# Mutating a minibinder against a Kordiimonas ArsR/SmtB regulator

The target is a metalloregulator ArsR/SmtB family transcription factor from Kordiimonas.

Target sequence: MYICTNMKTNDAISVLSALAQDTRMRVFRLLVKFGSNGLPAGKIAETLSVNGTTLSRHLAQMEQVGLLTSRRDARQVIYAPNFAAMQDLMAFLMQDLMAFLMEDCCAGELQLAQPHTQQEHAGRSCCDSEGEKK

Starting binder sequence: SDEIDEIFEELLKNLPPEQAENARRLYERPKSSGGTLRVVRIVLAFFLALLLGGGDEEELTRAMRRVVEILKREASS

In silico complex, binder last:
């Protein structure tokens, strides 16, 4: 039994495309370090030495595709990674990885399956591989 | 195709040697499926580079663009 993901291929492409830009990649990696605490836009701009207007455009694009969330804290807007969206992206990607691992897992490659992958095919595939002379 | 392998090798250059060897081992593990395996390999290389944080941002960004382009082609096929 597979775990179905809510994310579709076009959604994943949109999220990944938002990361395919130097400034947005730097913003995302910085914000991951601060976790759900996040950072205000001014601090992000200062830390990365990025023009404020340019940064505002990037933050909007990242929020639009769901990579970032924002919240108001007093007079500041705080940006943080959208962990729910990251979880959905991981589930979408793990769906294909699980199919891959189940084809080979029962062939004795258990140590390579670090970690959390999900079977997409029936568990029968794993048992069938064990029965193969290969 | 060789394009995915090239992207993966470029990403490995940005990892510490031990992590690069582990990633290579996982990447080359089985060669039983075509299209699905390629997507899994791209995604694995991508998350290793992103999660490990050891890569140059320009290189990671360039690799990301190539990965997205491949995904778009696969999705439109």
């Amino acid at each position: 039994m597979y775990i179905c993901t809510n994310m579709k291929t076009n959604d994943a492409i949109s999220v990944l495309s938002a990361l395919a830009q130097d400034t947005r990649m730097r913003v995302f990696r910085l914000l991951v370090k601060f976790g759900s605490n996040g950072l205000p836009a001014g601090k992000i701009a200062e830390t990365l030495s990025v023009n404020g207007t340019t940064l505002s455009r990037h933050l909007a694009q990242m929020e639009q595709v769901g990579l970032l969330t924002s919240r108001r804290d007093a007079r500041q807007v705080i940006y943080a990674p959208n962990f729910a969206a990251m979880q959905d992206l991981m589930a979408f990607l793990m769906q294909d990885l699980m199919a891959f691992l189940m084809e080979d897992c029962c062939a004795g490659e258990l140590q390579l399956a670090q970690p959390h992958t999900q079977q997409e095919h029936a568990g029968r595939s794993c048992c069938d591989s064990e029965g193969e002379k290969k | 195709s060789d394009e995915i392998d090239e992207i993966f090798e470029e990403l490995l250059k940005n990892l510490p040697p031990e992590q690069a060897e582990n990633a290579r081992r996982l990447y080359e593990r089985p060669k039983s499926s075509g299209g699905t395996l390629r997507v899994v390999r791209i995604v694995l290389a991508f998350f290793l580079a992103l999660l490990l944080g050891g890569g140059d941002e320009e290189e990671l960004t360039r690799a990301m663009r190539r990965v997205v382009e491949i995904l778009k082609r696969e999705a439109s096929s």

Every structure and binding outcome here is predicted by computation rather than measured.

## Glutamate 57 to threonine

Glu57, in the binder's fourth helix, lies against the target's Arg26 and forms a salt bridge with its Arg29. How does binding shift, if at all, with threonine here?

The prediction shifts upward, and this candidate becomes the best design so far. The binder repositions, with Thr57 touching target Met25 and Arg26 and hydrogen-bonding to Arg29, while binder Gly53 loses its backbone bond to that arginine. A short polar side chain may fit this patch more snugly.

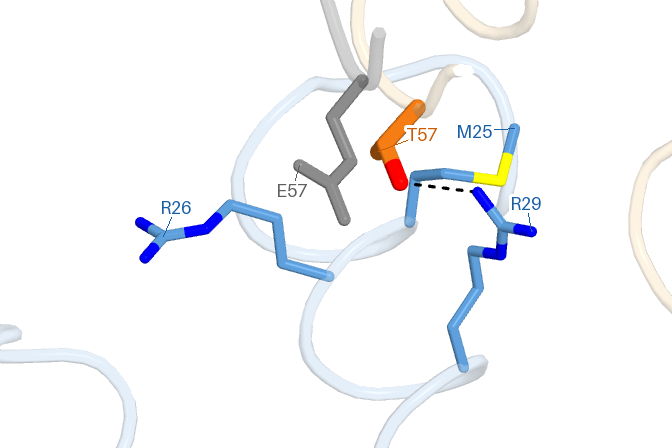
Glutamate 57 to threonine beside Met25, Arg26 and Arg29, with the old side chain gray, the new one orange and target residues blue. Throughout, dashed lines are the polar contacts of just the one model drawn; the discussion ignores those that don't recur across predictions.

## Arginine 29 to methionine, leucine 48 to phenylalanine

The binder's own Arg29, in helix 2, grazes target Phe100 and Leu101. Its Leu48, in helix 3, rests on target Leu89, Met90 and Leu93. Are these mutations likely to harm binding?

No, they are predicted to be neutral, and neither is kept. Met29 settles on Phe100, while Phe48 gives up Leu93 and reaches Leu19, Phe28 and Met86. Broader hydrophobic contact need not mean a better fit.

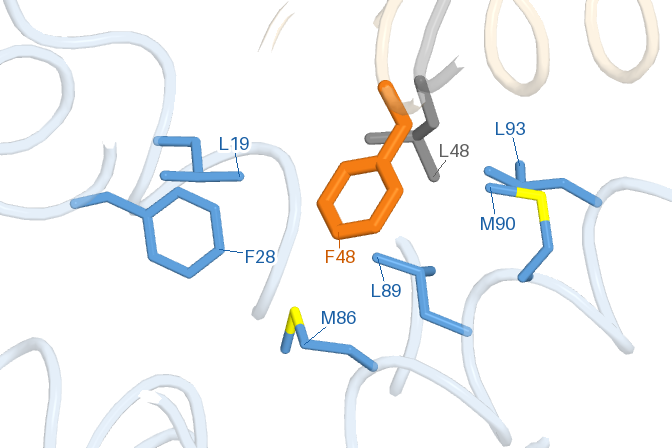
Leucine 48 to phenylalanine among target Leu19, Phe28, Met86, Leu89, Met90 and Leu93.

## Arginine 29 to glutamine, arginine 41 to glutamate

Binder Arg29 is only loosely engaged, whereas Arg41, in helix 3, touches target Phe92 and Leu93 and pairs with Asp96. Should this candidate raise or lower binding?

Lower it, the prediction says. The binder moves, leaving Gln29 and Glu41 just brushing target Leu101 and Leu97, respectively. A negative charge near Asp96 may be unwelcome, though either mutation could be responsible.

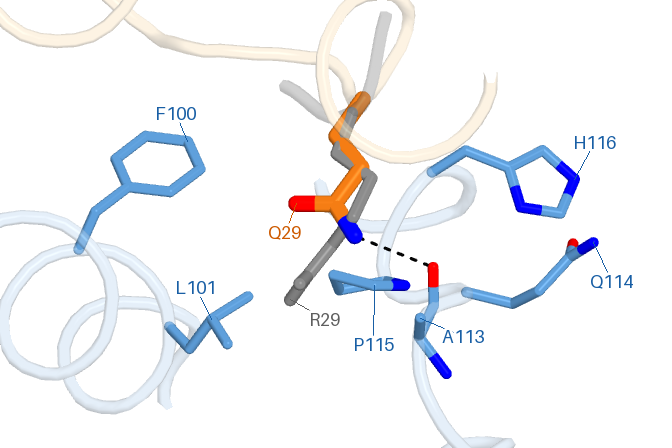
Arginine 29 to glutamine near target Phe100 and Leu101, with the old binder overlaid on the new pose.

## Leucine 26 to glycine, threonine 61 to glycine

Binder Leu26, in helix 2, contacts target Leu101, and Thr61, in helix 4, covers target Ala20, Gln21 and Asp22. Is removing both side chains a help, a hindrance or neither?

A predicted hindrance. Gly26 has no lasting contact, Gly61 keeps only faint ones, and the repositioned binder loses the hydrogen bond from Thr57. Losing the leucine's hydrophobic surface is a plausible cause, but it is not tested alone.

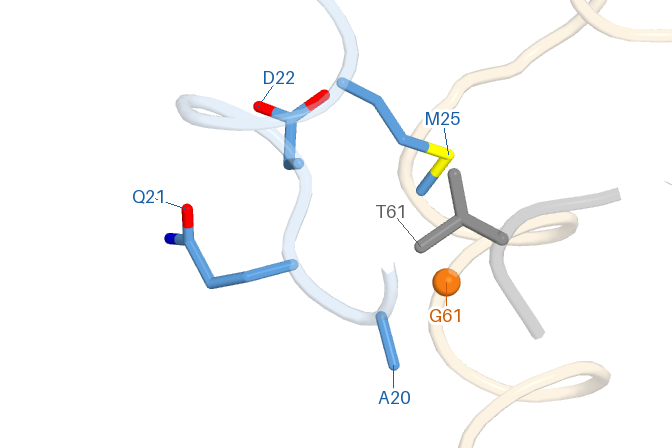
Threonine 61 to glycine beside target Ala20, Gln21, Asp22 and Met25.

## Threonine 61 to tyrosine

Say we put tyrosine where binder Thr61 meets the target's Ala20–Gln21 loop and Asp22. Gain, loss or no real change?

A computed loss. No reliable bound arrangement emerges, so new contacts cannot be read. There is probably too little room for the ring.

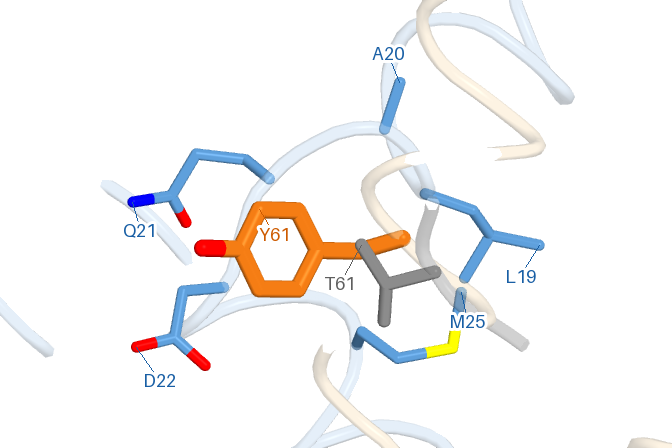
Threonine 61 to tyrosine near target Leu19 through Asp22 and Met25.

## Glycine 55 to aspartate

Gly55, in the loop between binder helices 3 and 4, hydrogen-bonds through its backbone to target Arg29. Is an aspartate here worth synthesizing for tighter binding?

No, it is predicted to bind worse. Despite its complementary charge, Asp55 hardly reaches the arginine, and the backbone bond disappears. The loop may need a shape that glycine adopts more easily.

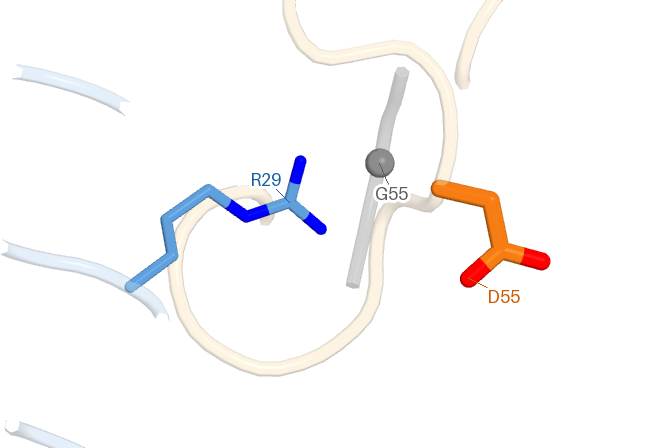
Glycine 55 to aspartate near target Arg29, with the old binder overlaid on the new pose.

## Isoleucine 42 to valine, arginine 65 to glutamate

Binder Ile42, in helix 3, leans on target Leu97 and Phe100, while Arg65, in helix 4, skims Ala20 and Gln21. Which way does binding move with these mutations?

Predicted binding stays put, and both are set aside. Val42 loses steady contact, but Glu65 rests on Ala20 and binder Pro30 meets Phe100. These small changes may offset each other.

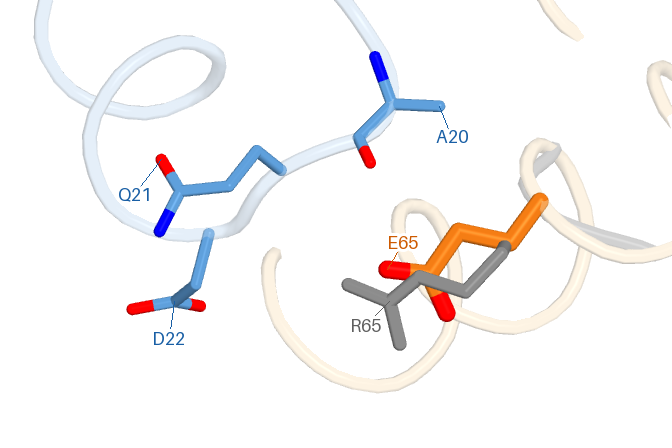
Arginine 65 to glutamate beside target Ala20, Gln21 and Asp22.

## Arginine 41 to histidine

Binder Arg41 supplies the salt bridge to target Asp96 and lies along Phe92 and Leu93. Is histidine likely to do harm?

No, the modelled effect is neutral, so arginine stays. His41 only grazes Leu97, but the binder shifts, bringing its Leu37, Val43 and Leu44 onto target Asp96, Leu16 and Met94, respectively. That repacking may compensate for the missing bridge.

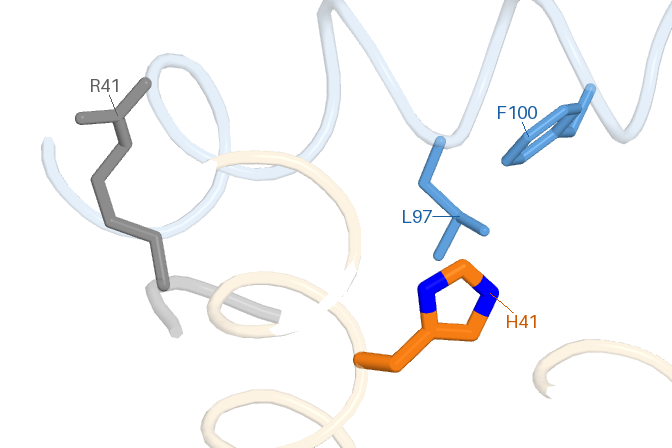
Arginine 41 to histidine near target Leu97 and Phe100, with the old binder overlaid on the new pose.

## Arginine 29 to lysine, proline 30 to alanine

Both binder residues sit in helix 2 at the fringe of target Phe100, with Arg29 also near Leu101. Would you expect higher or lower binding?

Higher, according to the prediction, and both mutations carry forward. Lys29 lies on Phe100 and forms a salt bridge with Asp104, while Ala30 remains peripheral. Binder Arg38 also pairs with target Asp96, and Leu26 and Leu48 gain hydrophobic contacts. Lysine may suit this acidic edge, and alanine may steady the helix, but their contributions cannot be separated.

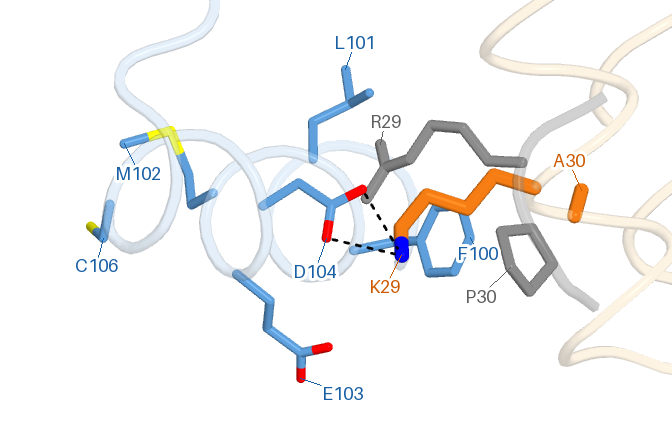
Arginine 29 to lysine and proline 30 to alanine near target Phe100, Leu101 and Asp104.

## Lysine 29 to methionine, leucine 71 to isoleucine

Binder Lys29 now holds target Phe100 and Asp104, and Leu71, in helix 4, touches target Thr9 and Ile13. What is your verdict on replacing both?

A major hindrance in the prediction. Met29 touches Phe100 and Glu109 but cannot form a salt bridge, and Ile71 retains only Ile13. The contacts just gained by binder Leu26, Arg38 and Leu48 also vanish. The lost charge may matter, as may isoleucine's poorer fit in a helix.

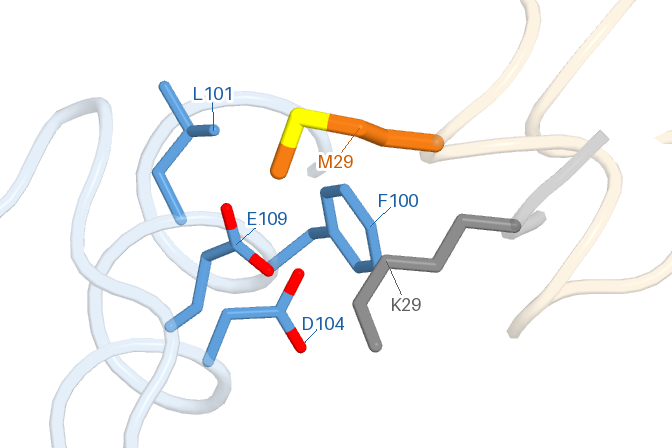
Lysine 29 to methionine near target Phe100, Leu101, Asp104 and Glu109.

## Arginine 41 to lysine, threonine 61 to glycine

In the best design so far, binder Arg41 rests on target Phe92 and Leu93 without bridging to Asp96, and Thr61 still covers Ala20 through Asp22. Suppose we mutate both: gain, loss or neither?

A predicted gain, and both are kept. Lys41 preserves the packing and takes over the Asp96 bridge from binder Arg38. Gly61 makes little contact, while Thr57 switches its hydrogen bond from target Arg29 to Asp22. Glycine 61 is evidently tolerable here, which points suspicion at glycine 26 in the earlier pair.

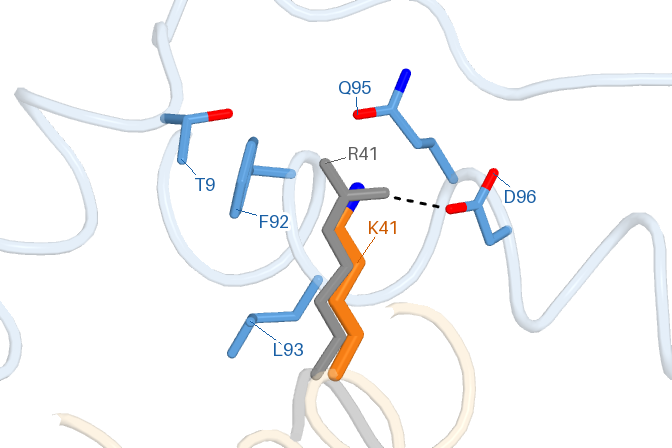
Arginine 41 to lysine beside target Phe92, Leu93, Gln95 and Asp96.

## Valine 68 to alanine

Binder Val68, in helix 4, sits against target Leu16 and Ser17. Is the alanine version worth making?

No, its predicted binding is far worse. Ala68 scarcely reaches Leu16, and binder Leu48 loses target Met86. Valine's two methyl groups probably fill a space that supports the wider interface.

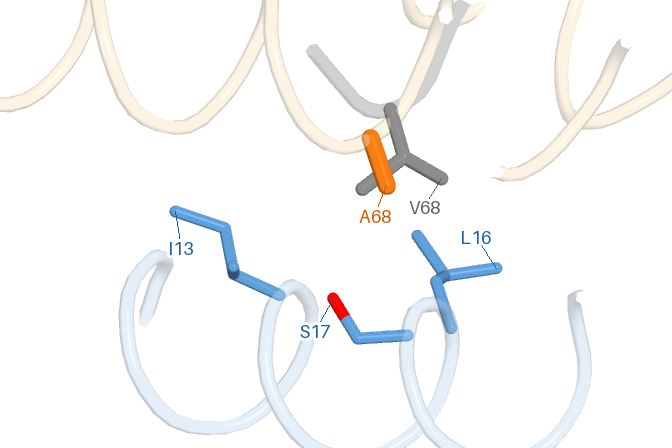
Valine 68 to alanine beside target Ile13, Leu16 and Ser17.

## Alanine 30 to isoleucine

Binder Ala30 by now touches target Phe100. How does binding respond to a larger hydrophobic residue?

It holds level in the prediction, so alanine remains. Ile30 adds target Leu97, but binder Lys29 stops packing against Asp104, perhaps cancelling the benefit.

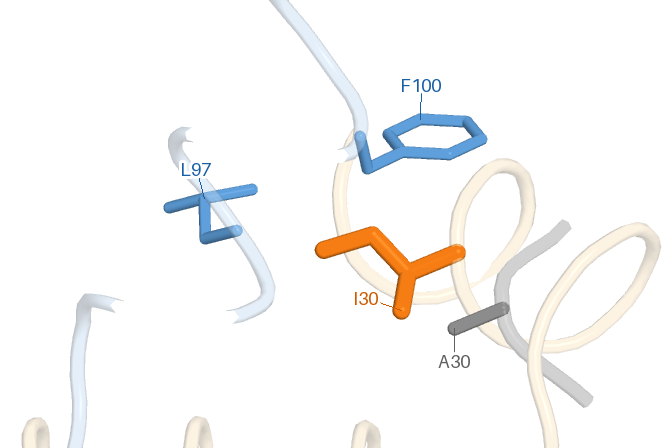
Alanine 30 to isoleucine beside target Leu97 and Phe100.

## Arginine 38 to alanine

Binder Arg38, in helix 3, lies on target Phe100 and now forms a salt bridge with Glu103. Is alanine likely to be harmful?

No, it is predicted to be beneficial and joins the best design so far. Ala38 keeps Phe100 without the bridge, and binder Lys29 loses packing against Asp104. The contacts do not explain the gain, though alanine favors helices and has no long side chain to immobilize.

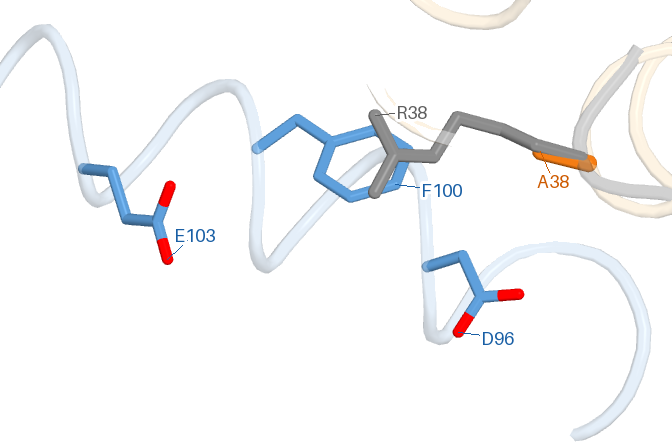
Arginine 38 to alanine near target Asp96, Phe100 and Glu103.

## Isoleucine 42 to valine

Binder Ile42 currently contacts target Leu97. Would valine, on its own, raise or lower binding?

Neither is predicted, and isoleucine stays. Val42 still reaches Leu97, which binder Lys29 now touches too. The extra carbon seems dispensable.

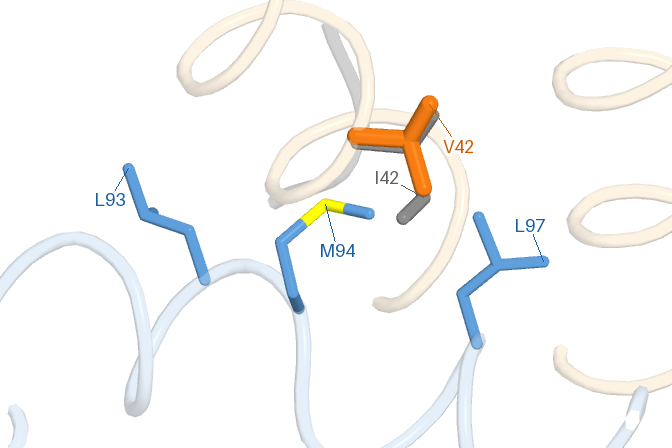
Isoleucine 42 to valine near target Leu93, Met94 and Leu97.

## Alanine 45 to leucine, arginine 65 to asparagine

Binder Ala45, in helix 3, meets target Leu93 and Met94, while Arg65 hydrogen-bonds to the backbone of target Ala20. Do these mutations help or hinder?

Neither, really, by the computed outcome, and they are dropped. Leu45 adds Met90, but binder Leu48 loses Met86, Met90 and Leu93, and Asn65 only brushes Ala20. The two leucines may compete for one surface.

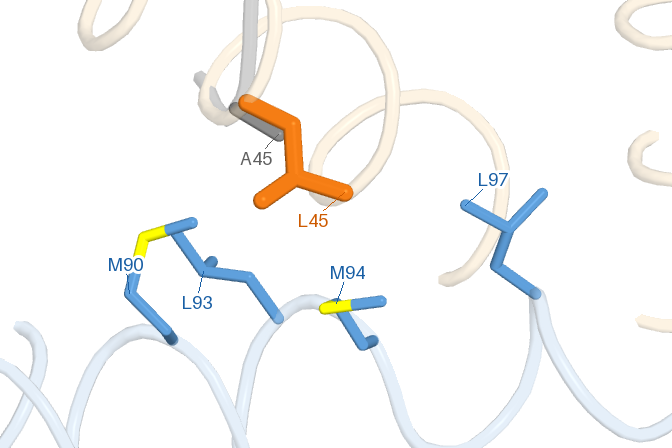
Alanine 45 to leucine among target Met90, Leu93, Met94 and Leu97.

## Glutamate 58 to alanine

Binder Glu58, in helix 4, puts a negative charge close to target Asp22. Say we swap in alanine: gain, loss or no real change?

No real change is predicted, so glutamate remains. Ala58 touches Asp22 and hydrogen-bonds to it through the backbone. The repulsion was perhaps weak, since water can screen exposed charges.

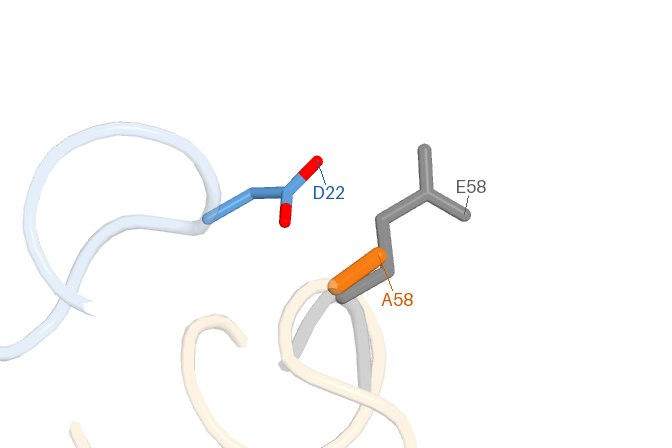
Glutamate 58 to alanine beside target Asp22.

## Lysine 41 to arginine, threonine 57 to glutamate

Binder Lys41 holds target Phe92, Leu93 and Asp96, while Thr57 bonds to Asp22 and touches Met25 and Arg26. Is restoring both original residues worth a synthesis?

No, binding is expected to weaken. Both form salt bridges, Arg41 with Asp96 and Glu57 with target Arg29, but the Asp22 hydrogen bond goes and binder Ala45 leaves Leu93. This fits the earlier preference for threonine, although arginine may contribute.

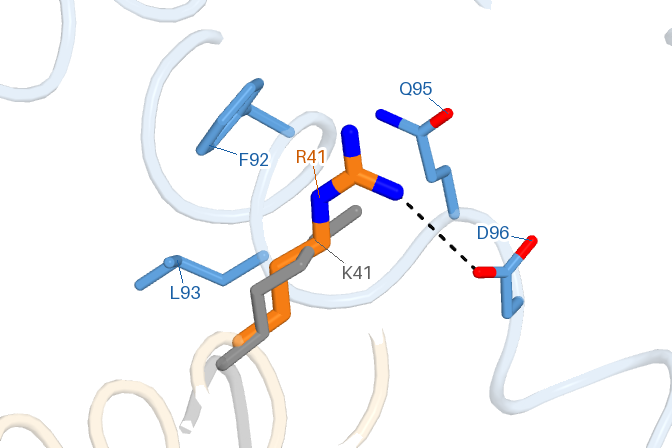
Lysine 41 to arginine beside target Phe92, Leu93, Gln95 and Asp96.

## Leucine 37 to methionine, isoleucine 42 to valine, phenylalanine 47 to isoleucine

Of these residues in binder helix 3, only Ile42 has a steady target contact, with Leu97. Where does binding go when all three change?

Upward, in the prediction, and all three are kept. Met37 has no stable contact, Val42 retains Leu97, Ile47 grazes Met25, and binder Leu48 loses Leu93. These contacts leave the gain unexplained. Valine alone was neutral, so the other mutations, or the combination, may improve the binder's internal packing.

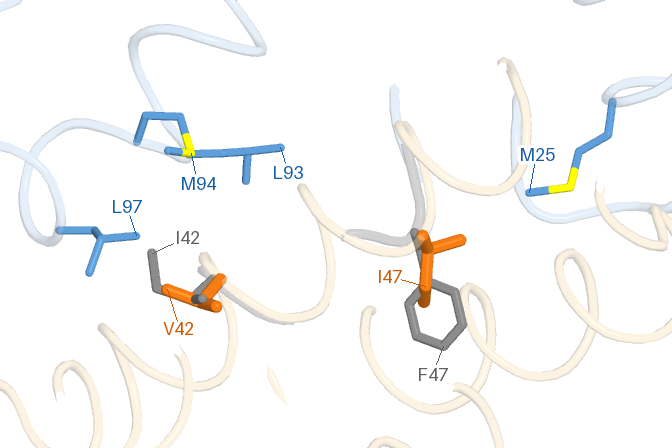
Isoleucine 42 to valine and phenylalanine 47 to isoleucine, with target Met25, Leu93, Met94 and Leu97.

## The overall best design

That last candidate is the overall best, with a confidently modelled interface and far better predicted binding than the start. It carries Lys29, Ala30, Met37, Ala38, Lys41, Val42, Ile47, Thr57 and Gly61.

Final sequence: SDEIDEIFEELLKNLPPEQAENARRLYEKAKSSGGTMAVVKVVLAFILALLLGGGDTEELGRAMRRVVEILKREASS

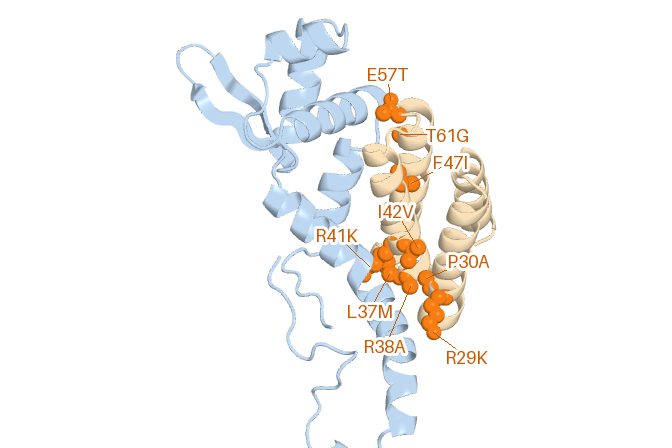
The final complex, with the target pale blue, the binder pale orange and side chains that differ from the start as orange spheres.

## What this target wants

The predictions favor a broad hydrophobic face. Binder Leu26 and Val42 cover target Leu97, while Leu44, Ala45 and Leu48 cover the patch formed by Leu16, Met86, Leu89 and Leu93. Binder Leu51, Leu60 and Met64 gather around target Met25, and Val68 and Leu71 meet Leu16 and Ile13. Added bulk at binder positions 30, 45 and 48 brings no evident benefit.

At the edges, the favored designs have lysines at binder positions 29 and 41, facing target Asp104 and Asp96, and alanine at 38 against Phe100. Near target Asp22 and Arg29, they have a short hydrogen-bonding threonine at 57 and a flexible glycine at 55.

The predictions argue against alanine at 68, tyrosine at 61 and aspartate at 55. They also caution, less firmly because other mutations came along, against glycine at 26, glutamate at 41 and replacing Lys29 with methionine. A salt bridge alone is no reason to keep a residue, since predicted binding improves when those of Glu57 and Arg38 are given up.